# Antibody Fv substitutions against a bacterial 2-hydroxychromene-2-carboxylate isomerase

Target sequence: MIVDFYFDFLSPFSYLANQRLSKLAQDYGLTIRYNAIDLARVKIAIGNVGPSNRDLKVKLDYLKVDLQRWAQLYGIPLVFPANYNSRRMNIGFYYSGAEAQAAAYVNVVFNAVWGEGIAPDLESLPALVSEKLGWDRSAFEHFLSSNAATERYDEQTHAAIERKVFGVPTMFLGDEMWWGNDRLFMLESAMGRLCRQNADLSS

Starting Fv: VH: EVQLVESGGGLVQPGGSLRLSCAASGFKFLLYAMHWVRQAPGKGLEWVAATEPLYGKTTYADSVKGRFTISADTSKNTAYLQMNSLRAEDTAVYYCARPKYFGSPGLAYWGQGTLVTVSS VL: DIQMTQSPSSLSASVGDRVTITCRASQSIGDALAWYQQKPGKAPKLLIYSASSLKSGVPSRFSGSRSGTDFTLTISSLQPEDFATYYCQQYENTITFGQGTKVEIK

Co-folded model of the target and the binder:
Amino acid sequence: MIVDFYFDFLSPFSYLANQRLSKLAQDYGLTIRYNAIDLARVKIAIGNVGPSNRDLKVKLDYLKVDLQRWAQLYGIPLVFPANYNSRRMNIGFYYSGAEAQAAAYVNVVFNAVWGEGIAPDLESLPALVSEKLGWDRSAFEHFLSSNAATERYDEQTHAAIERKVFGVPTMFLGDEMWWGNDRLFMLESAMGRLCRQNADLSS
Amino acid sequence: EVQLVESGGGLVQPGGSLRLSCAASGFKFLLYAMHWVRQAPGKGLEWVAATEPLYGKTTYADSVKGRFTISADTSKNTAYLQMNSLRAEDTAVYYCARPKYFGSPGLAYWGQGTLVTVSS
Amino acid sequence: DIQMTQSPSSLSASVGDRVTITCRASQSIGDALAWYQQKPGKAPKLLIYSASSLKSGVPSRFSGSRSGTDFTLTISSLQPEDFATYYCQQYENTITFGQGTKVEIK
Repeated sequence: MIVDFYFDFLSPFSYLANQRLSKLAQDYGLTIRYNAIDLARVKIAIGNVGPSNRDLKVKLDYLKVDLQRWAQLYGIPLVFPANYNSRRMNIGFYYSGAEAQAAAYVNVVFNAVWGEGIAPDLESLPALVSEKLGWDRSAFEHFLSSNAATERYDEQTHAAIERKVFGVPTMFLGDEMWWGNDRLFMLESAMGRLCRQNADLSS
Repeated sequence: EVQLVESGGGLVQPGGSLRLSCAASGFKFLLYAMHWVRQAPGKGLEWVAATEPLYGKTTYADSVKGRFTISADTSKNTAYLQMNSLRAEDTAVYYCARPKYFGSPGLAYWGQGTLVTVSS
Repeated sequence: DIQMTQSPSSLSASVGDRVTITCRASQSIGDALAWYQQKPGKAPKLLIYSASSLKSGVPSRFSGSRSGTDFTLTISSLQPEDFATYYCQQYENTITFGQGTKVEIK
């Protein structure tokens, strides 16, 4: 059973969704396929060009409360970073190879940016990530500035748009889509039905 | 379907100016880089310039810096190459091209080309 | 400036031959390399991007590979429609094309 997870490190709701999906993967024995995508390009592709919620004071005030409620429910910290310039860390996802490294990278970067409030464009962040993951710092930093890395990121963002992704976090189980951390209970319900159907066919 | 159509080529004297256009259709123009690549008669391909309208980014080959200006008008889905101080070595077929993926320069889509001849 | 040294400049081959064309980058470019086919009077056609990724619709007899700064385009069994000029293109730092390889019928 495979869940496709589309995220951007600028998204606090993607941070929350990653926490819940990791637990669901353990509970249902499922594989998460991670997709780091460019939310800014996604928004332009669908015509969503109005002010973001973070630019509207009243909405931002509520958003901060809502996010802390979810973080408390999940038992994790949530600290806003100084900026949302996530491009370099999104690209960095494509340096990870095997699925276990993919999950480790996503966790390390989300925890740094949204757990500790580290700016995603902090000059020293690639060094921190390399240290935690046991990567060659120079090779990772070189990858982050390469056009080949950017091409992988652009390819996956392009594929997400073709798949009708319009925001993050987005999760797919087969062809069924859910958008938002607050829809993960519906995804879990769908996974439970699939597990019961498979048990019935095996009996 | 993605279509790119160049226009504006012709005969011009050395030191003269010419503006090329690349009319684009079949995709969200703002999302994609646009490139100009030229080919002198009987010669190989030479990249000239690129623009990324989304970021306002432009880049140029050293051979054309200061003389050529690439731009885009997203309201007309058109890229332009303004060529000033033209030289005989600028004689070529000029292609516009678009990447497969946004700003990544594997150029999957090409126009038919427009001929620029710089001759006294 | 990254230079691309493409070899050979031309070759003659028969239908069914295995053809190999090489580009060497003057410095590391990772996988940031594309291959193009161009027939006379036509625009170039993208075959390979990211050193080894086959563009959709390109026949599987075409393949690309990398070893360090050496890049190879292989045509496993040459077909009549494959007689053309081939170019590599690096895109790691600006954009540079190789000088081209003309594949001619023997």

The site on the isomerase was mostly helical. One side comprised Asp38, Ala40, Arg41, Ile44 and Ala45, with Arg87 nearby. The other ran from His142 to Ile161 and included the acidic Glu151, Asp154 and Glu155. In the starting design, CDR-H1 and CDR-H2 lay mainly against the first side, the light chain met the second, and CDR-H3 reached both.

All structures and effects described here are a model's predictions and have not been verified by measurement. Antibody residues are labelled VH or VL and numbered sequentially along each chain; unlabelled residues are the target's. Each variant was compared with the parent sequence, the best design up to that point.

## VH F102L

VH Phe102 in CDR-H3 rested against Arg41, Asp154, Thr157 and His158. With leucine there, predicted affinity fell sharply, and the variant was discarded. The model could no longer place the antibody reliably. Leucine is also hydrophobic, so the ring's size and flat face probably mattered.

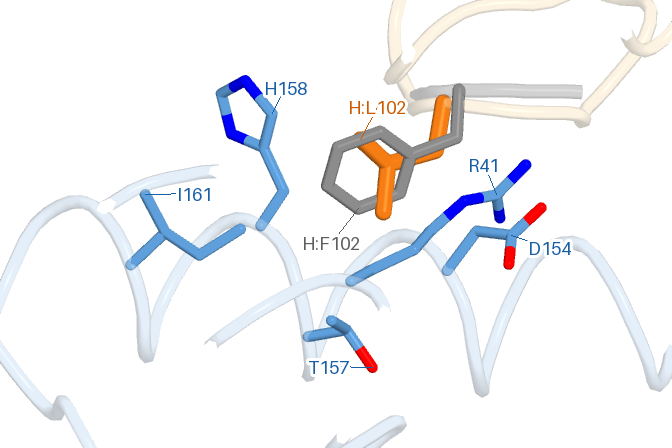
VH F102L beside Arg41, Asp154, Thr157 and His158, with the old side chain in gray, the new one in orange and target residues in blue. Here and below, any dashes link polar atoms that lie close in one sampled model; only those that persist from model to model count as bonds in the text.

## VL D31M and Y49H

VL Asp31 in CDR-L1 grazed Ala148, and the framework residue VL Tyr49 lightly brushed Glu151 and Glu155. Substituting both left predicted affinity essentially unchanged, so the parent sequence stayed. VL His49 hydrogen-bonded to Glu151, while VL Met31 found no lasting partner and VL Glu92 lost its backbone hydrogen bond to Asn147. Gains and losses may have cancelled.

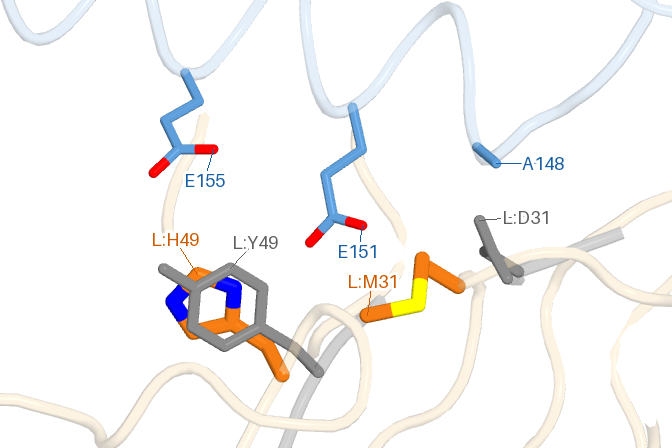
VL Y49H and D31M with Ala148, Glu151 and Glu155.

## VH L54Y and Y55L

In CDR-H2, VH Leu54 lay against Arg41 and Ile44, and VH Tyr55 hydrogen-bonded to Arg87. Exchanging the two strengthened the modelled interaction, and this variant became the parent sequence.

VH Tyr54 covered Asp38 and Ala40 as well as Arg41 and Ile44, and hydrogen-bonded to Asp38 and the Arg41 backbone. VH Leu55 leaned on Arg87, and VH Glu52 gained a salt bridge to Arg41. A ring with a polar tip plausibly suited this mixed surface, although neither substitution was tested alone.

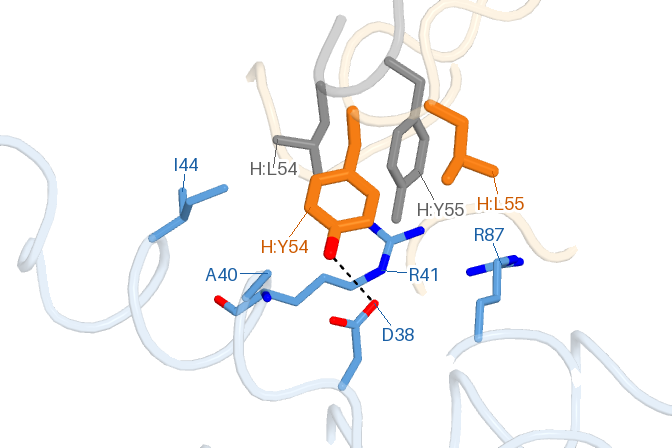
VH L54Y and Y55L with Asp38, Ala40, Arg41, Ile44 and Arg87.

## VH E52Q

VH Glu52 in CDR-H2, now paired with Arg41, was replaced by its neutral amide counterpart. Predicted affinity was lower, and the substitution was dropped. The glutamine hardly reached Arg41, and the hydrogen bonds from VH Leu31 and VH Tyr54 to that residue disappeared. Negative charge near the arginine may have been helpful.

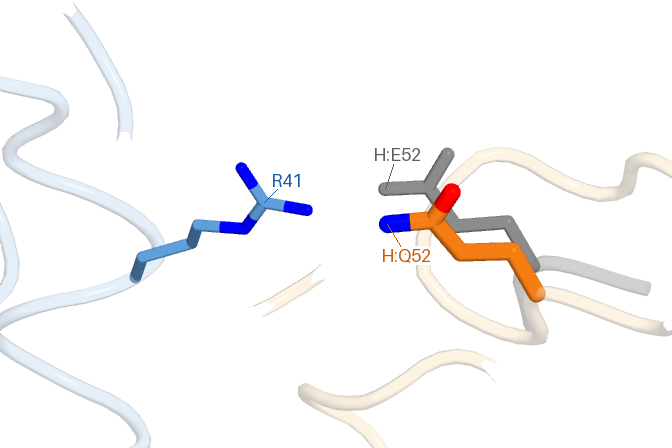
VH E52Q next to Arg41.

## VH F102P and G103L

This variant altered both VH Phe102, nestled between Arg41 and the helix carrying His158, and VH Gly103, whose backbone hydrogen-bonded to Asp154. The predicted effect was strongly negative, and neither was kept. No dependable binding arrangement emerged. Losing the ring could have been enough, though proline's rigidity and leucine's bulk may also have distorted CDR-H3.

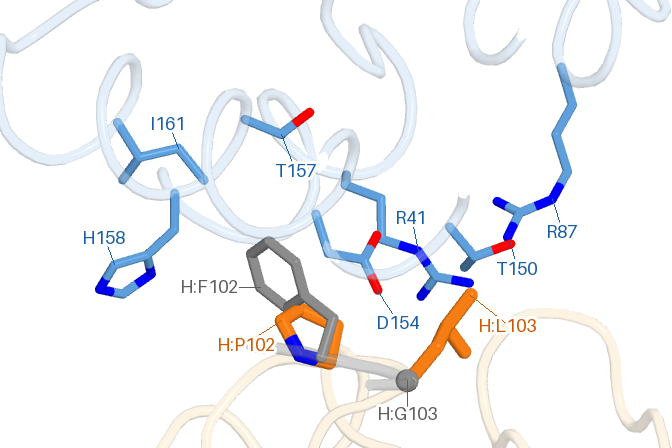
VH F102P and G103L with Arg41, Asp154, Thr157 and His158.

## VH E52D

Aspartate shortened VH Glu52, the salt-bridge partner of Arg41, while keeping its charge. Predicted affinity rose, and the substitution was carried forward.

The contacts did not explain this. VH Asp52 had no persistent target contact, and although VH Lys28 settled against Ala45, hydrogen bonds from VH Tyr54 to the Arg41 backbone and from VH Gly103 to Asp154 were lost. Taken with E52Q, the result suggested that a nearby negative charge could help without a direct salt bridge.

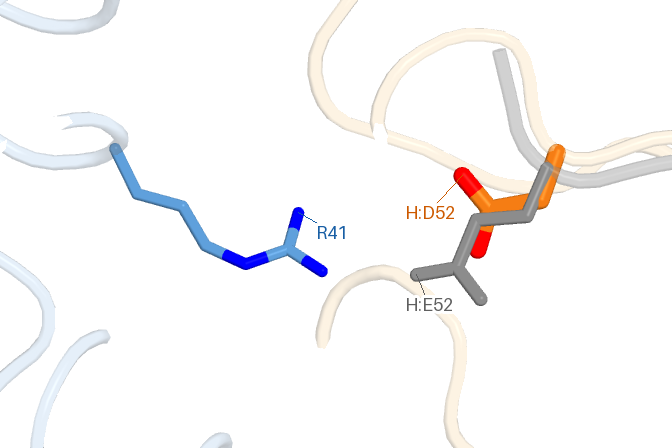
VH E52D next to Arg41.

## VL Y91F

VL Tyr91 in CDR-L3 lay against Glu151, hydrogen-bonded to it, and bonded to Asn147 through its backbone. Removing its hydroxyl was predicted to weaken binding, so tyrosine stayed. Phenylalanine preserved the packing and the backbone bond but lost the hydrogen bond to Glu151, the likely source of the penalty.

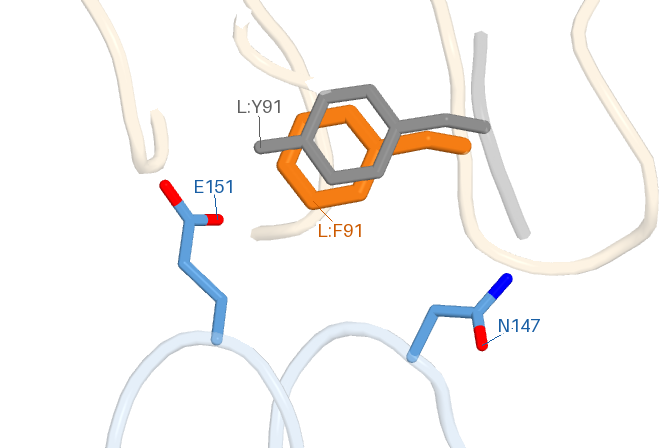
VL Y91F with Asn147 and Glu151.

## VH L31H and Y32S

In CDR-H1, VH Leu31 sat against Arg41, Ile44 and Ala45, with a backbone hydrogen bond to Arg41. VH Tyr32 both packed against and hydrogen-bonded to His158. The modelled interaction became much weaker when both were replaced, and the pair was rejected.

VH His31 retained only Ile44, VH Ser32 made no stable contact, and VH Ser104 let go of Glu151 and Asp154. The loop appeared to have loosened on both sides of the site.

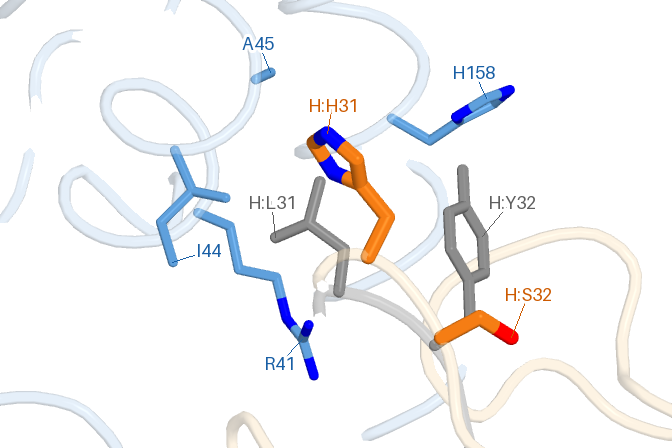
VH L31H and Y32S with Arg41, Ile44, Ala45 and His158.

## VH K28G and VL A32Y

VH Lys28 in CDR-H1 rested on Ala45, while VL Ala32 in CDR-L1 only skimmed Ala148. Predicted affinity was far lower for this variant, which was set aside. The glycine gave up Ala45. The tyrosine lay against Ala148, but VL Glu92 lost its contact with Ser146 and its bond to the Asn147 backbone. Crowding by the new ring was possible, but could not be separated from the loss of the lysine.

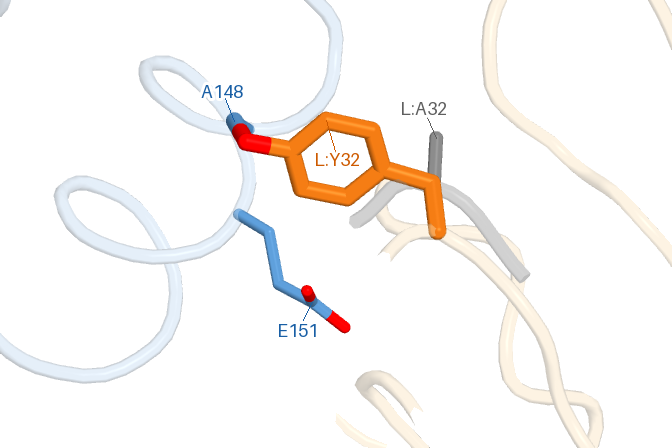
VL A32Y with Ala148 and Glu151.

## VH Y32S and VL Y49K

VH Tyr32 engaged His158, and VL Tyr49 by now hydrogen-bonded to Glu155. Replacing both tyrosines had a negative predicted effect, and the parent sequence stood. Neither new residue held a target contact, despite the acids near the lysine. VH Ser104 again lost Glu151 and Asp154, hinting that VH Tyr32 helped position CDR-H3.

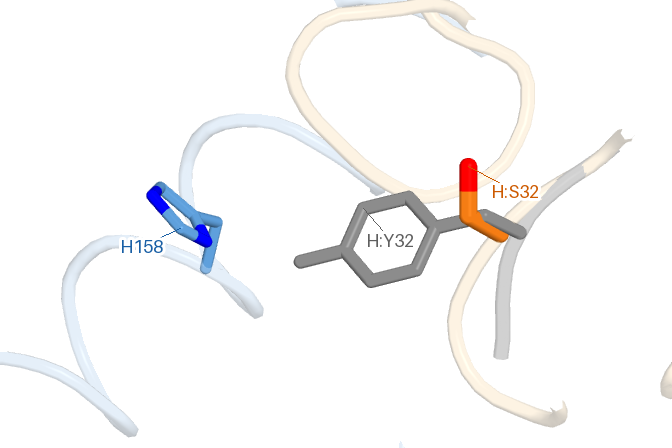
VH Y32S next to His158.

## VH L31W and VL Y49H

VH Leu31, lying across Arg41, Ile44 and Ala45, became tryptophan, and VL Tyr49, bonded to Glu155, became histidine. Predicted affinity fell steeply, and both were abandoned.

VH Trp31 gained a hydrogen bond to the Ile44 backbone but stopped packing against Arg41, while VH Lys28 and VH Leu30 lost their contacts. VL His49 bonded to Glu151 instead of Glu155. An oversized tryptophan was the likelier cause, since Y49H had appeared in a neutral variant, albeit from a different parent sequence.

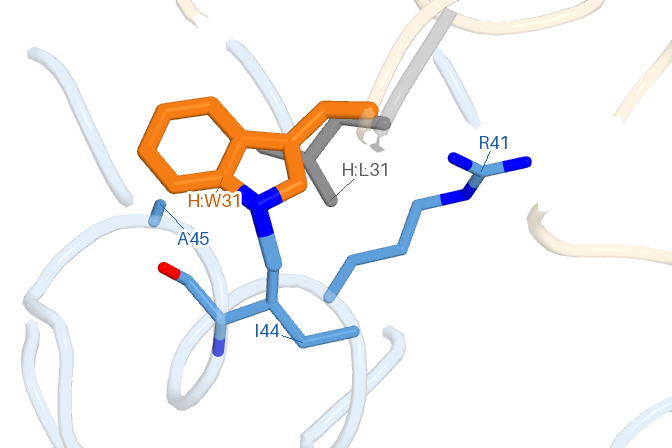
VH L31W with Arg41, Ile44 and Ala45.

## VH Y101D

VH Tyr101 in CDR-H3 lay along Asp154, Glu155 and His158 and hydrogen-bonded to Glu155. Aspartate there was predicted to weaken binding and was not retained. It touched the same residues and bonded to His158, but brought its negative charge close to Glu155. Repulsion probably added to the loss of the ring and its hydroxyl.

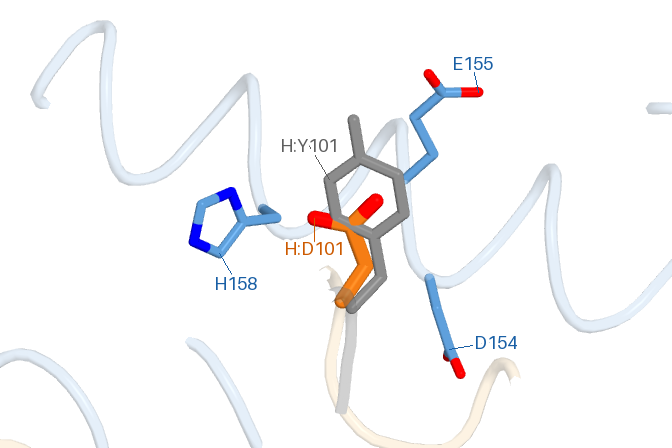
VH Y101D with Asp154, Glu155 and His158.

## VH G103S and P105S

In CDR-H3, VH Gly103 now made only glancing contact with Arg41 and Asp154, and VH Pro105 had no consistent partner. With serine at both positions, predicted affinity was higher, giving a new parent sequence.

VH Ser103 hydrogen-bonded to Arg41 and, through its backbone, to Asp154, although VH Ser104 lost its own bond to Asp154. Linking the two sides of the site may have helped. VH Ser105 stayed off the target, but could have contributed by changing the loop's flexibility.

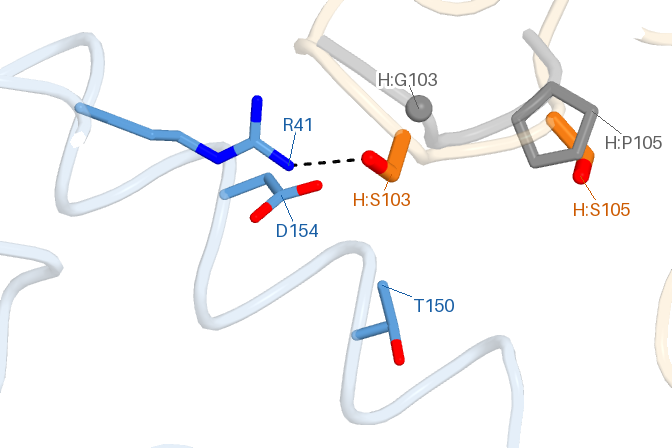
VH G103S and P105S with Arg41, Thr150 and Asp154.

## VH L31M and Y101G

This variant replaced VH Leu31, on the Arg41 helix, and VH Tyr101, which covered Asp154, Glu155 and His158. The modelled interaction weakened greatly, so the parent sequence was kept. Methionine held Ile44, Ala45 and the backbone bond but no longer packed against Arg41. Glycine lost the tyrosine's contacts, and the VH Ser103 side chain switched from Arg41 to Asp154. The missing ring probably mattered, though its share was not isolated.

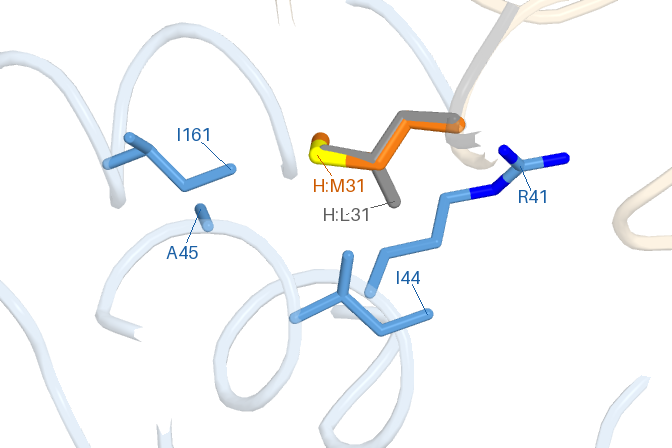
VH L31M with Arg41, Ile44 and Ala45.

## VH F102V and VL N93S

VH Phe102 now reached Ile161 in addition to its earlier partners, while VL Asn93 in CDR-L3 scarcely met Asn147. Substituting both gave a much lower predicted affinity, and neither was adopted. As in every variant lacking the phenylalanine, the antibody's placement was uncertain, which pointed toward the small valine as the cause.

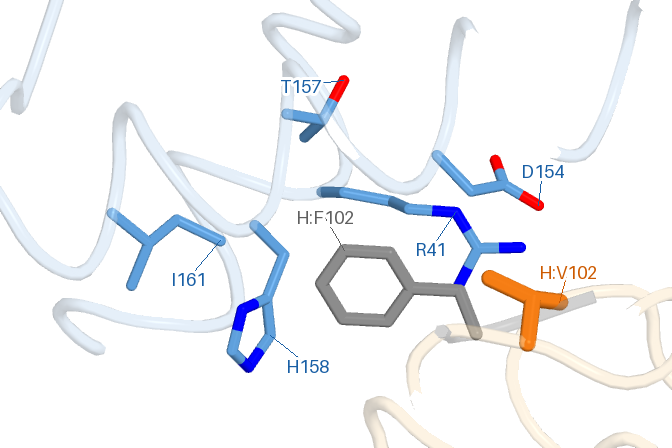
VH F102V with Arg41, Asp154, Thr157, His158 and Ile161.

## The resulting design

The best design carried VH E52D, L54Y, Y55L, G103S and P105S, with VL unchanged. Its predicted affinity was far higher than that of the starting Fv, and its interface was modelled with confidence.

Final Fv: VH: EVQLVESGGGLVQPGGSLRLSCAASGFKFLLYAMHWVRQAPGKGLEWVAATDPYLGKTTYADSVKGRFTISADTSKNTAYLQMNSLRAEDTAVYYCARPKYFSSSGLAYWGQGTLVTVSS VL: DIQMTQSPSSLSASVGDRVTITCRASQSIGDALAWYQQKPGKAPKLLIYSASSLKSGVPSRFSGSRSGTDFTLTISSLQPEDFATYYCQQYENTITFGQGTKVEIK

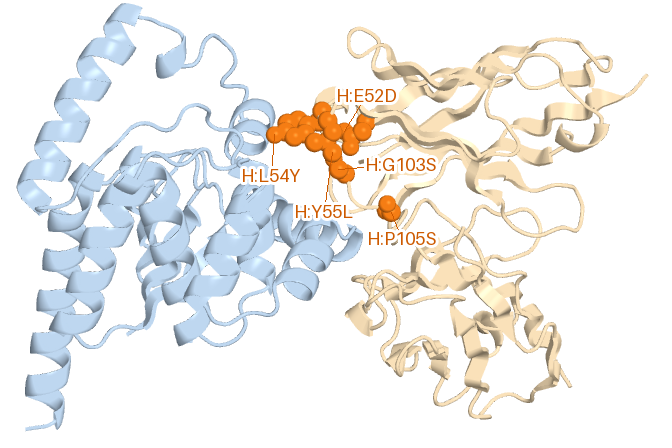
The final complex, with the target in pale blue, the antibody in pale orange and side chains that differ from the start as orange spheres.

## What this target wants from a binder

The predictions favored an aromatic core in CDR-H3: phenylalanine at VH 102 between Arg41 and the His158 helix, and tyrosine at VH 101 against Glu155. They also favored tyrosine at VL 91, whose hydroxyl met Glu151, while VL Glu92 held Ser146 and Asn147.

Around Arg41, the model preferred aspartate at VH 52 and the pairing of VH Tyr54 with VH Leu55. It also favored serines at VH 103 and 105 together, the first bridging Arg41 and Asp154. Leucine at VH 31 and tyrosine at VH 32 looked worth keeping, although both were changed only in combination and the tyrosine was not among the final contacts.

The predictions argued against smaller, nonaromatic residues at VH 102, an acid at VH 101, a neutral amide at VH 52 and loss of the VL 91 hydroxyl. More tentatively, they disfavored bulky rings at VH 31 and VL 32, where new contacts came with the loss of neighboring ones.